Mutating a minibinder against an Ldh family oxidoreductase

The target was an Ldh family oxidoreductase from the FCB group, possibly a single domain of it.

Target sequence: MYSLCNVKMNAQTSNWRVSSISDVRINHESLRKFVANIFVKAGLAPDEANIEAEVLVWANLRGIDSHGVLRIPSYLDSIDTGLMNTRPDIKTIKETPAVLFVDADRAMGPVVTTEVMNRVTEKAKSVGIGWGLLRENTHQGAMGYYS

Starting binder sequence: QDEEEEELLEKIEALIKILKKIAKEIKSPALSAFLDLAEQYKNESEFWKLFFKLLLEMLEKFKDYEFQ

Computed backbone of the complex, before any changes:
Amino acid sequence: MYSLCNVKMNAQTSNWRVSSISDVRINHESLRKFVANIFVKAGLAPDEANIEAEVLVWANLRGIDSHGVLRIPSYLDSIDTGLMNTRPDIKTIKETPAVLFVDADRAMGPVVTTEVMNRVTEKAKSVGIGWGLLRENTHQGAMGYYS
Amino acid sequence: QDEEEEELLEKIEALIKILKKIAKEIKSPALSAFLDLAEQYKNESEFWKLFFKLLLEMLEKFKDYEFQ
């Protein structure tokens, strides 16, 4: 048993490979709730976990499986190593009627990008254009979600 | 069929055991929390294929890990 923990794969696991999610049949609402629960237990606030789950499941629904729920282990590892910060101190660096520049403090990319895009959209409604800049951001998931 | 489901659950359980030992040694709370959640879903067979894929993805990240 101890030698199995040297994860160079024994003969029994060497043929186990990550496949696409296409053969997984779960109601997408149930999947989103499950994924949100994972991120709550990893330290995200419930609202932020819901955003994270929505972005990931959206990617699967659009056929972009490389950016869907199979990213969860990578995101969990990033949280554990400090590359992604579940309790960021997000700061506005600069704001004008048309521009928003934010330091994300390594926040979960989907969470902070969603917030910034919402604010930028309001600027566009108000003055005809909005431009958002983020620094210290992390992986944002499938970028098509924000367009 | 029941045989395919039993094999999948056995694979899931084997992966959880390996990954829990790794997560405990490297003090990885988010990975540990996920593995605990996966064990709680043992009666939710509709999630087993997803769990297997997530656990394999996690194992791939530790493919070169040398246990102390």
């Amino acid at each position: 048993m101890y030698s199995l923990c040297n994860v160079k794969m024994n003969a029994q696991t060497s043929n186990w490979r990550v496949s696409s999610i296409s053969d997984v049949r779960i109601n997408h609402e149930s999947l989103r709730k499950f994924v949100a629960n994972i991120f709550v237990k990893a330290g995200l606030a419930p609202d932020e976990a819901n955003i994270e789950a929505e972005v990931l499941v959206w990617a699967n629904l659009r056929g972009i499986d490389s950016h869907g729920v199979l990213r969860i282990p990578s995101y969990l590892d990033s949280i554990d190593t400090g590359l992604m910060n579940t309790r960021p101190d997000i700061k506005t660096i600069k704001e004008t009627p048309a521009v928003l520049f934010v330091d994300a403090d390594r926040a979960m990319g989907p969470v902070v990008t969603t917030e910034v895009m919402n604010r930028v959209t309001e600027k566009a409604k108000s003055v005809g254009i909005g431009w958002g800049l983020l620094r210290e951001n992390t992986h944002q998931g499938a970028m098509g979600y924000y367009s | 069929q029941d045989e395919e489901e039993e094999e999948l659950l056995e694979k899931i359980e084997a992966l959880i055991k390996i990954l829990k030992k790794i997560a405990k040694e490297i003090k990885s709370p988010a990975l540990s929390a996920f593995l605990d959640l996966a064990e709680q879903y043992k009666n939710e067979s509709e999630f087993w294929k997803l769990f297997f894929k997530l656990l394999l993805e996690m194992l791939e990240k530790f493919k070169d890990y040398e246990f102390q």

Every structure and binding outcome described here was computed, and none was measured.

1. The mutation p.Leu37His was predicted to impair binding severely, so the starting design remained the running best. The binder's Leu37 had rested against Phe34 and Ile38 on a target helix, whereas the histidine variant could not be placed reliably on the target. A polar ring was probably a poor partner for these two hydrophobic side chains.

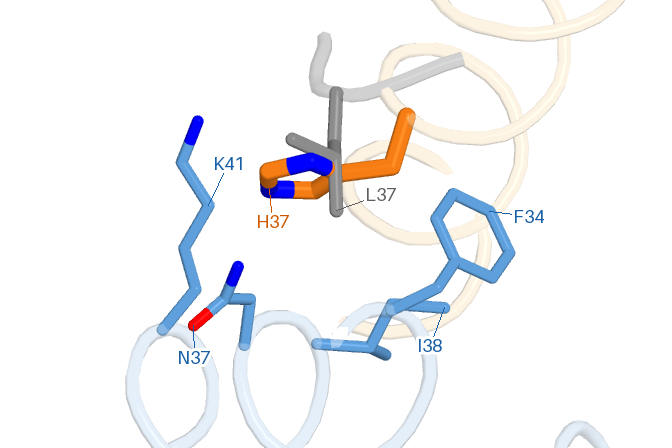
The p.Leu37His site, with the old side chain in gray, the new one in orange, and target Phe34, Asn37, Ile38 and Lys41 in blue. In every panel, a dashed line is a polar contact in that particular model; a bond that most other predictions lack is treated as absent in the text.

2. Predicted affinity was lower with p.Ile18Tyr/p.Tyr41Leu, and the pair was dropped. Tyr18 lay against target Leu4, which isoleucine had only grazed, but Leu41 gave up the tyrosine's contact with target Phe34. Binder Lys53 also lost its hydrogen bond to the backbone of target Ser20. The missing aromatic contact may have outweighed the gain, although neither mutation was tried alone.

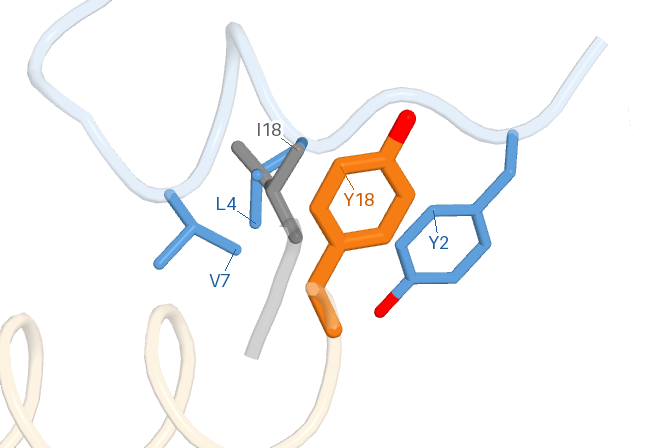
The p.Ile18Tyr site beside target Tyr2, Leu4 and Val7.

3. The p.Pro29Lys variant was predicted to bind better and became the running best. At the start of the binder's second helix, proline had simply leaned on target Asp80. Lys29 formed a backbone hydrogen bond to it, and binder Ser28 also switched from packing to hydrogen bonding there. Proline lacks an amide hydrogen, so the benefit plausibly came from offering a backbone donor to the carboxylate, more than from lysine's charge.

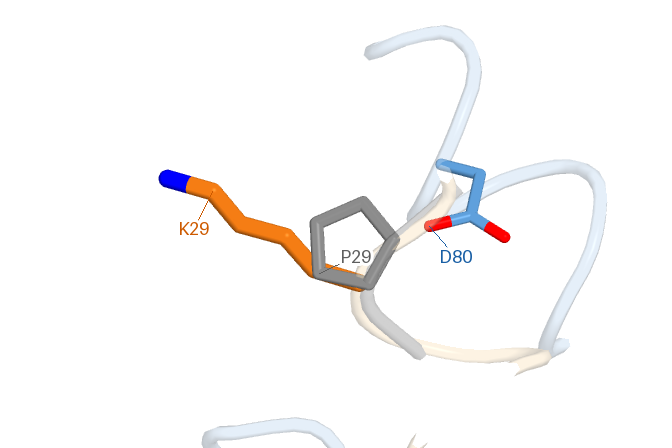
The p.Pro29Lys site with target Asp80.

4. Built on this new running best, p.Ala30Val/p.Glu46Phe scored far below it and was discarded. Binder Ala30 had nestled against target Leu76 and Ile79 while its backbone bonded to Asp80, and binder Glu46 had only brushed target Arg25 and Ile26. The variant gave no dependable model of the complex. Valine may have crowded a snug site, but the phenylalanine could also have been responsible.

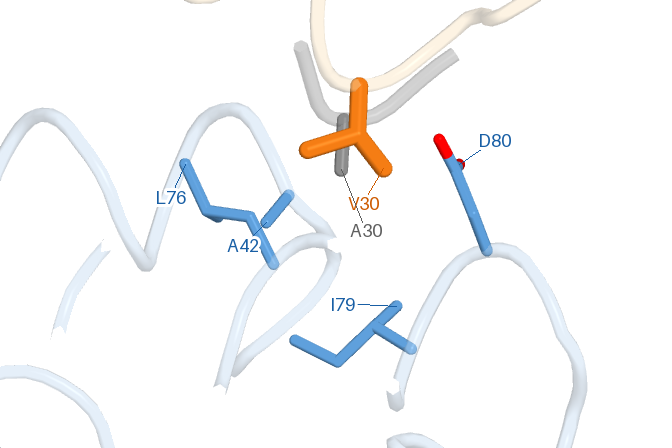
The p.Ala30Val site among target Ala42, Leu76, Ile79 and Asp80.

5. With p.Lys11Glu/p.Phe51Val, predicted affinity was essentially unchanged, and the running best stood. Binder position 11 exchanged packing against target Trp16 for a hydrogen bond to target Asn10, while Val51 scarcely reached target Phe34, which the larger ring had contacted. New contacts from the binder's first helix, including Leu8 with target Trp16, may have offset the losses.

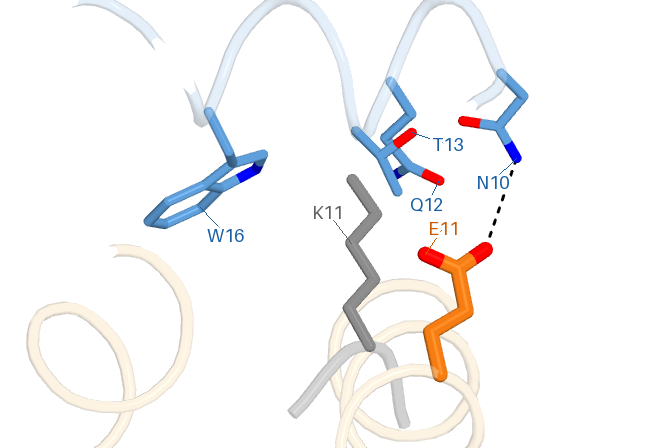
The p.Lys11Glu site with target Asn10, Gln12, Thr13 and Trp16.

6. The mutation p.Phe67Val was expected to reduce affinity and was not kept. In the binder's C-terminal tail, Phe67 had lain against target Cys5 and Val7, but valine found no lasting partner. The shorter side chain apparently lacked the reach to engage this target loop.

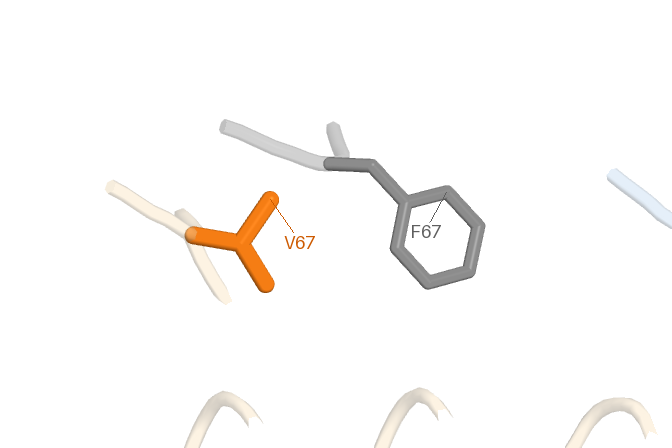
The p.Phe67Val site, with the old binder laid onto the new pose and no target residue near enough to draw.

7. Predicted affinity was much lower after p.Lys53Gln, which was rejected. From the binder's third helix, Lys53 had formed a salt bridge with target Asp23, donated a hydrogen bond to the Ser20 backbone, and stretched along Ser20, Ile21 and Val24. Glutamine instead touched target Val18 and bonded to the Ser19 backbone. A shorter, neutral amide seemingly could not replace lysine's combination of a hydrocarbon stem and a charged tip.

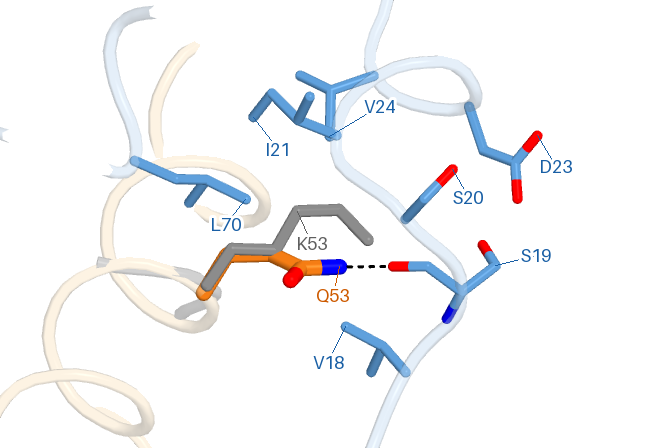
The p.Lys53Gln site with target residues including Val18, Ser19, Ser20 and Asp23.

8. The pair p.Lys11Leu/p.Leu56Ile was predicted to bind far worse and was set aside. Both original binder residues had touched target Trp16, and Leu56 had also met target Arg17 and Val18. No trustworthy bound arrangement emerged for the variant. Changing two partners of the tryptophan at once may have disturbed its seat, but their effects could not be separated.

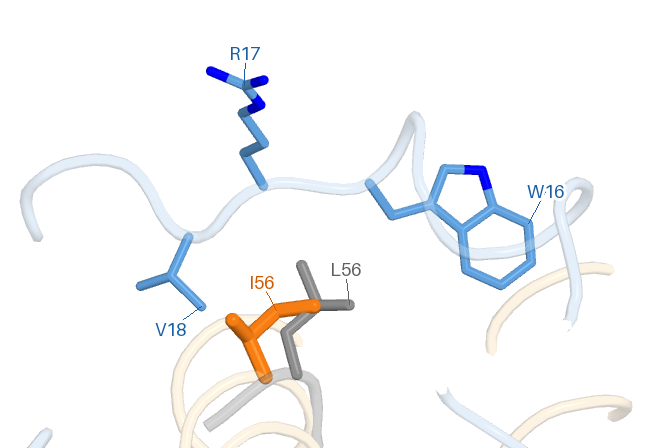
The p.Leu56Ile site near target Trp16, Arg17 and Val18, with the variant laid onto the earlier design's pose.

9. The p.Asp64Glu variant scored below the running best and was dropped. Neither acid made a persistent target contact from this binder loop position, and binder Phe62 and Tyr65 actually gained contacts with target Asp77. The contacts did not explain the decline.

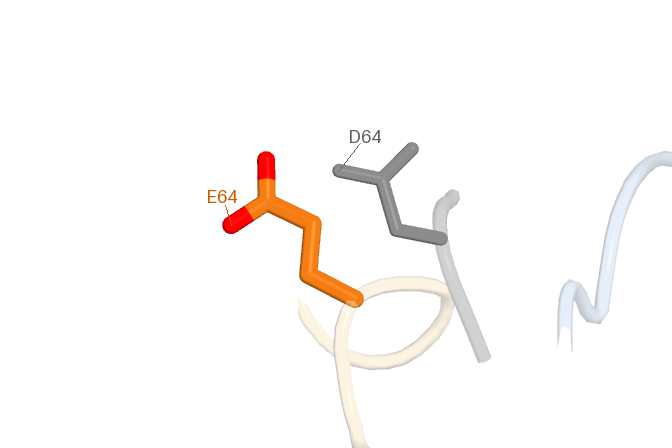
The p.Asp64Glu site, with no target residue close enough to draw.

10. At the same position, p.Asp64Trp was expected to reduce affinity sharply and was also dropped. The aspartate had no stable target contact to lose, yet the variant's placement became uncertain. Aspartate often stabilizes turns, so a bulky indole may have altered the shape of the binder's own loop.

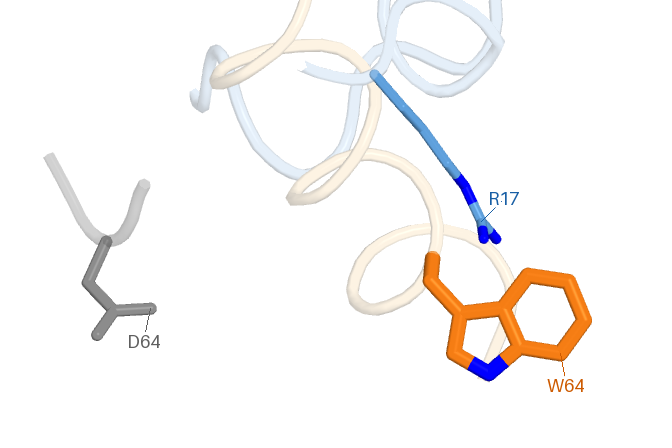
The p.Asp64Trp site near target Arg17, with the variant laid onto the earlier design's pose.

11. The combination p.Asp64Ala/p.Tyr65Gln was predicted to impair binding and was not retained. Ala64 held no steady target contact. Tyr65 had skimmed target Cys5, Asn6 and Val7, whereas Gln65 hydrogen bonded to target Asp77. Elsewhere, binder Leu31 lost its backbone bond to target Asp80. The result was consistent with a structural role for Asp64, although the second mutation clouded that reading.

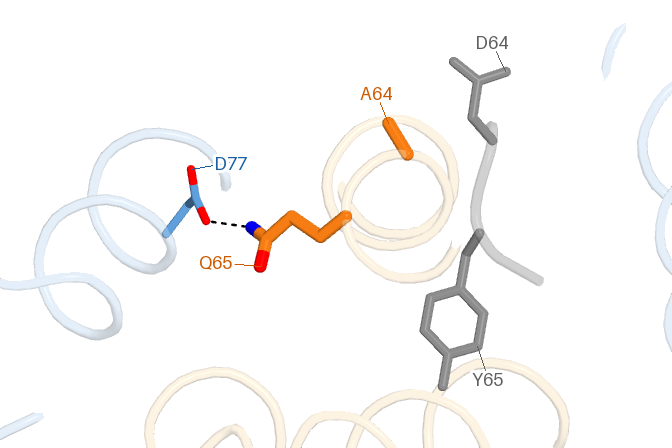
The p.Asp64Ala/p.Tyr65Gln sites with target Asp77, the old binder laid onto the new pose.

12. Predicted affinity was lower for p.Leu50Val, leaving the running best in place. Leu50, on the binder's third helix, had fitted against target Ile26 and Phe34. Valine made only glancing contact with these and neighboring hydrophobic residues, suggesting that it was too short to fill the space.

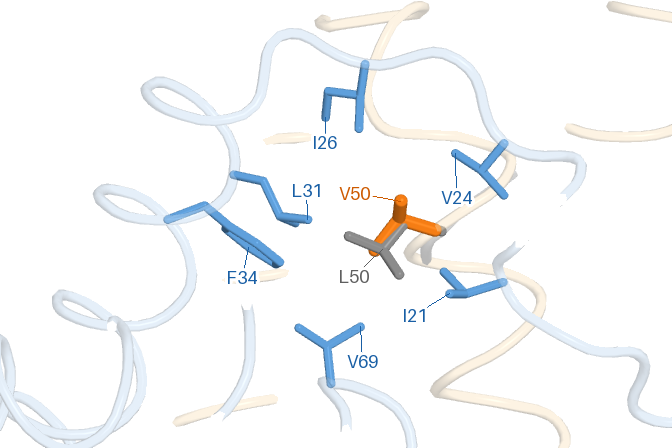
The p.Leu50Val site among target Ile21, Val24, Ile26, Leu31, Phe34 and Val69.

13. The p.Leu56Ile/p.Leu59Tyr variant was predicted to bind worse and was discarded. Ile56 kept the leucine's contact with target Arg17 but lost Trp16 and Val18. Tyr59 settled against target Met9, where leucine had only brushed target Val7 and Thr13. As in round 8, the beta-branched isoleucine may have fitted poorly, though it was never tested alone.

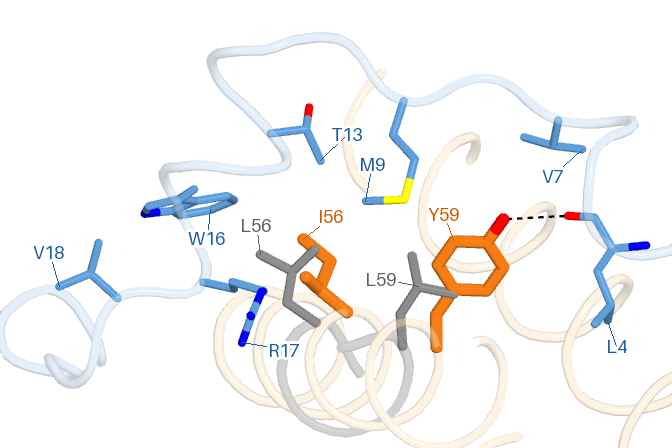
The p.Leu56Ile/p.Leu59Tyr sites with target residues including Met9, Trp16, Arg17 and Val18.

14. The mutation p.Phe52Val scored below the running best and was not carried forward. Both side chains touched target Trp16, while binder Leu56 lost its contact with target Arg17. A broad aromatic ring probably covered the indole better than valine could.

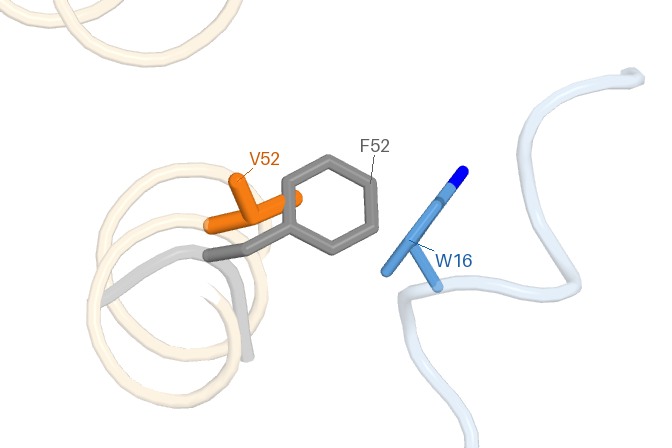
The p.Phe52Val site beside target Trp16.

15. Predicted binding stayed about level with p.Leu59Met, so leucine was retained. Faint contacts with target Val7 and Thr13 gave way to equally faint ones with Cys5 and Met9. This position on the binder's third helix appeared peripheral enough to accept either hydrophobic chain.

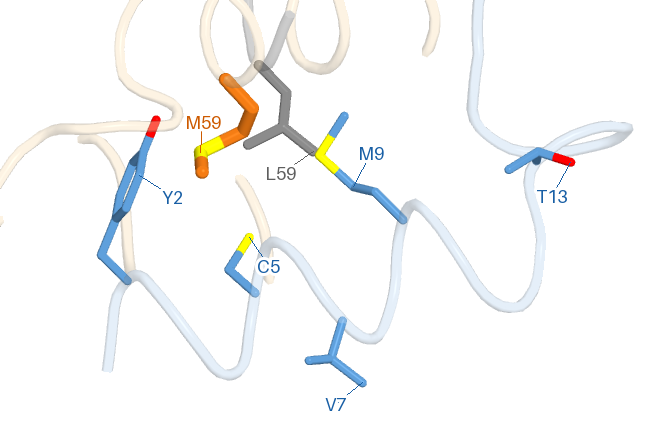
The p.Leu59Met site with target Tyr2, Cys5, Val7, Met9 and Thr13.

16. The charge reversal p.Glu60Arg was expected to reduce affinity and was rejected. Neither binder residue engaged the target consistently, so direct contacts offered no explanation. Longer-range repulsion from basic target residues such as Lys8 was one possibility.

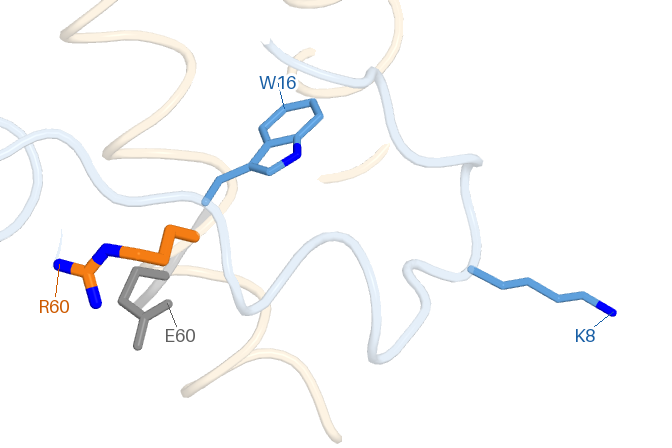
The p.Glu60Arg site with target Lys8 and Trp16.

17. Predicted affinity was higher with p.Leu37Ile/p.Lys61Arg, which became the running best. Leu37 had been touching target Asn37 and Ile38, and isoleucine extended this to target Phe34 and Lys41. Arg61 stayed against target Ser74 and Asp77, giving up the lysine's hydrogen bond to Ser74 while adding packing with Pro73 and a salt bridge to Asp77. Binder Asp36 also gained a salt bridge to target Lys41. Broader packing and better charge pairing may both have helped, but neither mutation could be credited separately.

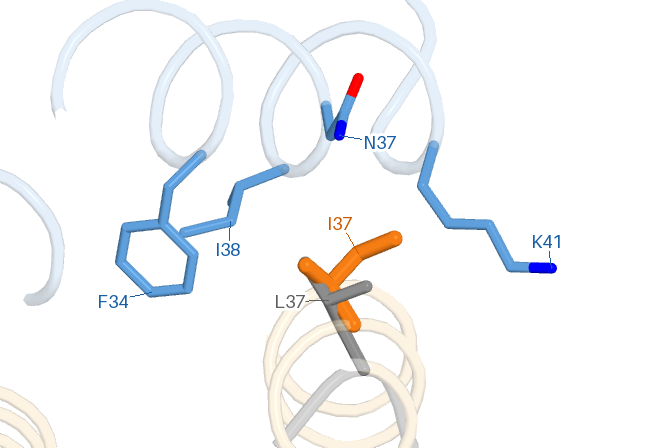
The p.Leu37Ile site with target Phe34, Asn37, Ile38 and Lys41.

18. Added to that design, p.Leu31Asn was predicted to impair binding and was not kept. Asn31 preserved the backbone bond to target Asp80 and added a hydrogen bond to target Asp77. However, binder Ala33 lost target Ala42, and binder Asp36 lost its salt bridge to target Lys41. The new polar contact may have drawn the second helix away from better interactions.

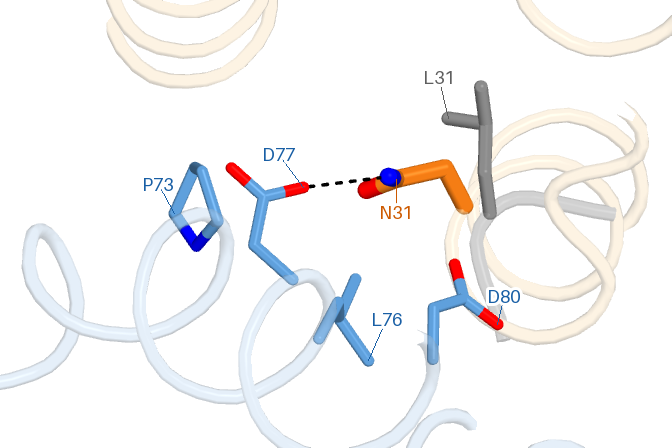
The p.Leu31Asn site with target Pro73, Leu76, Asp77 and Asp80.

19. The pair p.Glu7Lys/p.Leu56Gln scored about the same as the running best and did not replace it. Binder position 7 had no regular target partner before or after. Gln56 only grazed target Thr13, Trp16 and Val18, whereas leucine had sat against the latter two. Unless Lys7 compensated, close hydrophobic packing at position 56 seemed dispensable, so its loss alone was unlikely to explain the isoleucine variants.

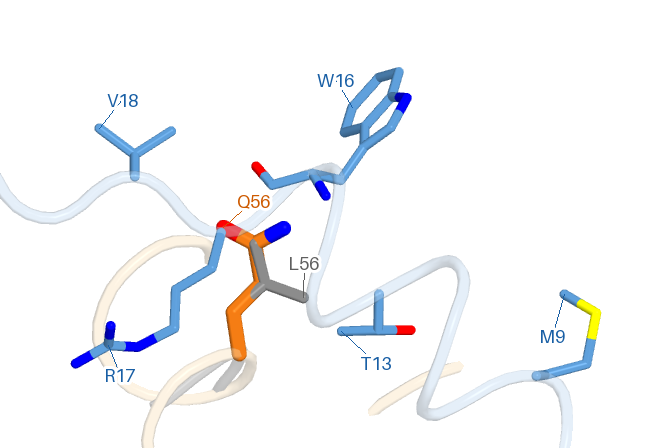
The p.Leu56Gln site with target Met9, Thr13, Trp16, Arg17 and Val18.

The best design overall came from round 17 and carried p.Pro29Lys/p.Leu37Ile/p.Lys61Arg. It was predicted to bind far better than the starting design, and its interface was modelled with confidence.

Final binder sequence: QDEEEEELLEKIEALIKILKKIAKEIKSKALSAFLDIAEQYKNESEFWKLFFKLLLEMLERFKDYEFQ

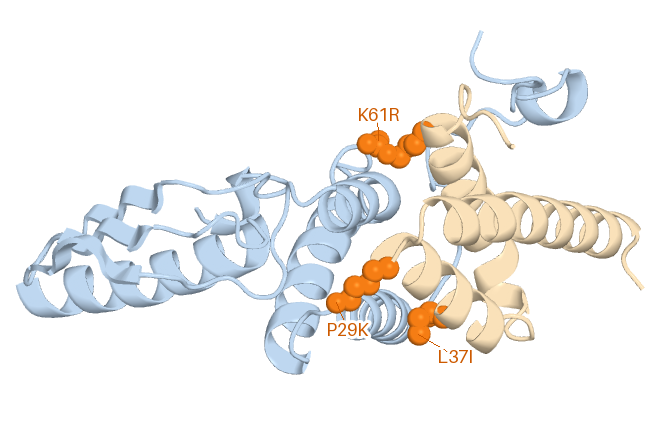
The whole final complex, with the target in pale blue, the binder in pale orange, and the side chains that differ from the start as orange spheres.

The predictions favored a binder that combined hydrophobic packing with well-placed polar anchors. Target Asp80 was best met by hydrogen bonds from binder Ser28 and the backbone of residues 29 to 31, which argued against proline at 29. Target Asp23 and its loop called for a long, positive side chain at binder position 53. Arg61 opposite target Asp77 was favored jointly with Ile37, in a design that also paired binder Asp36 with target Lys41.

On the target's hydrophobic surface around Ile26, Phe34 and Ile38, the predictions favored an aliphatic residue at binder position 37, the full length of leucine at 50, and possibly an aromatic ring at 41. Phenylalanine was preferred to valine at 52, against target Trp16, and at 67, although that residue had no steady contact in the final model. Binder positions 7, 11, 51, 56 and 59 tolerated certain replacements, mostly tested in pairs.

The changes to avoid, by these predictions, were neutralizing Lys53, shrinking the side chains at 50, 52 or 67, and placing histidine at 37 or asparagine at 31. Valine at 30 and isoleucine at 56 were suspect only on the evidence of paired mutations. Binder Glu60 and Asp64 were best left alone despite their lack of steady target contacts, since every replacement tried lowered predicted affinity.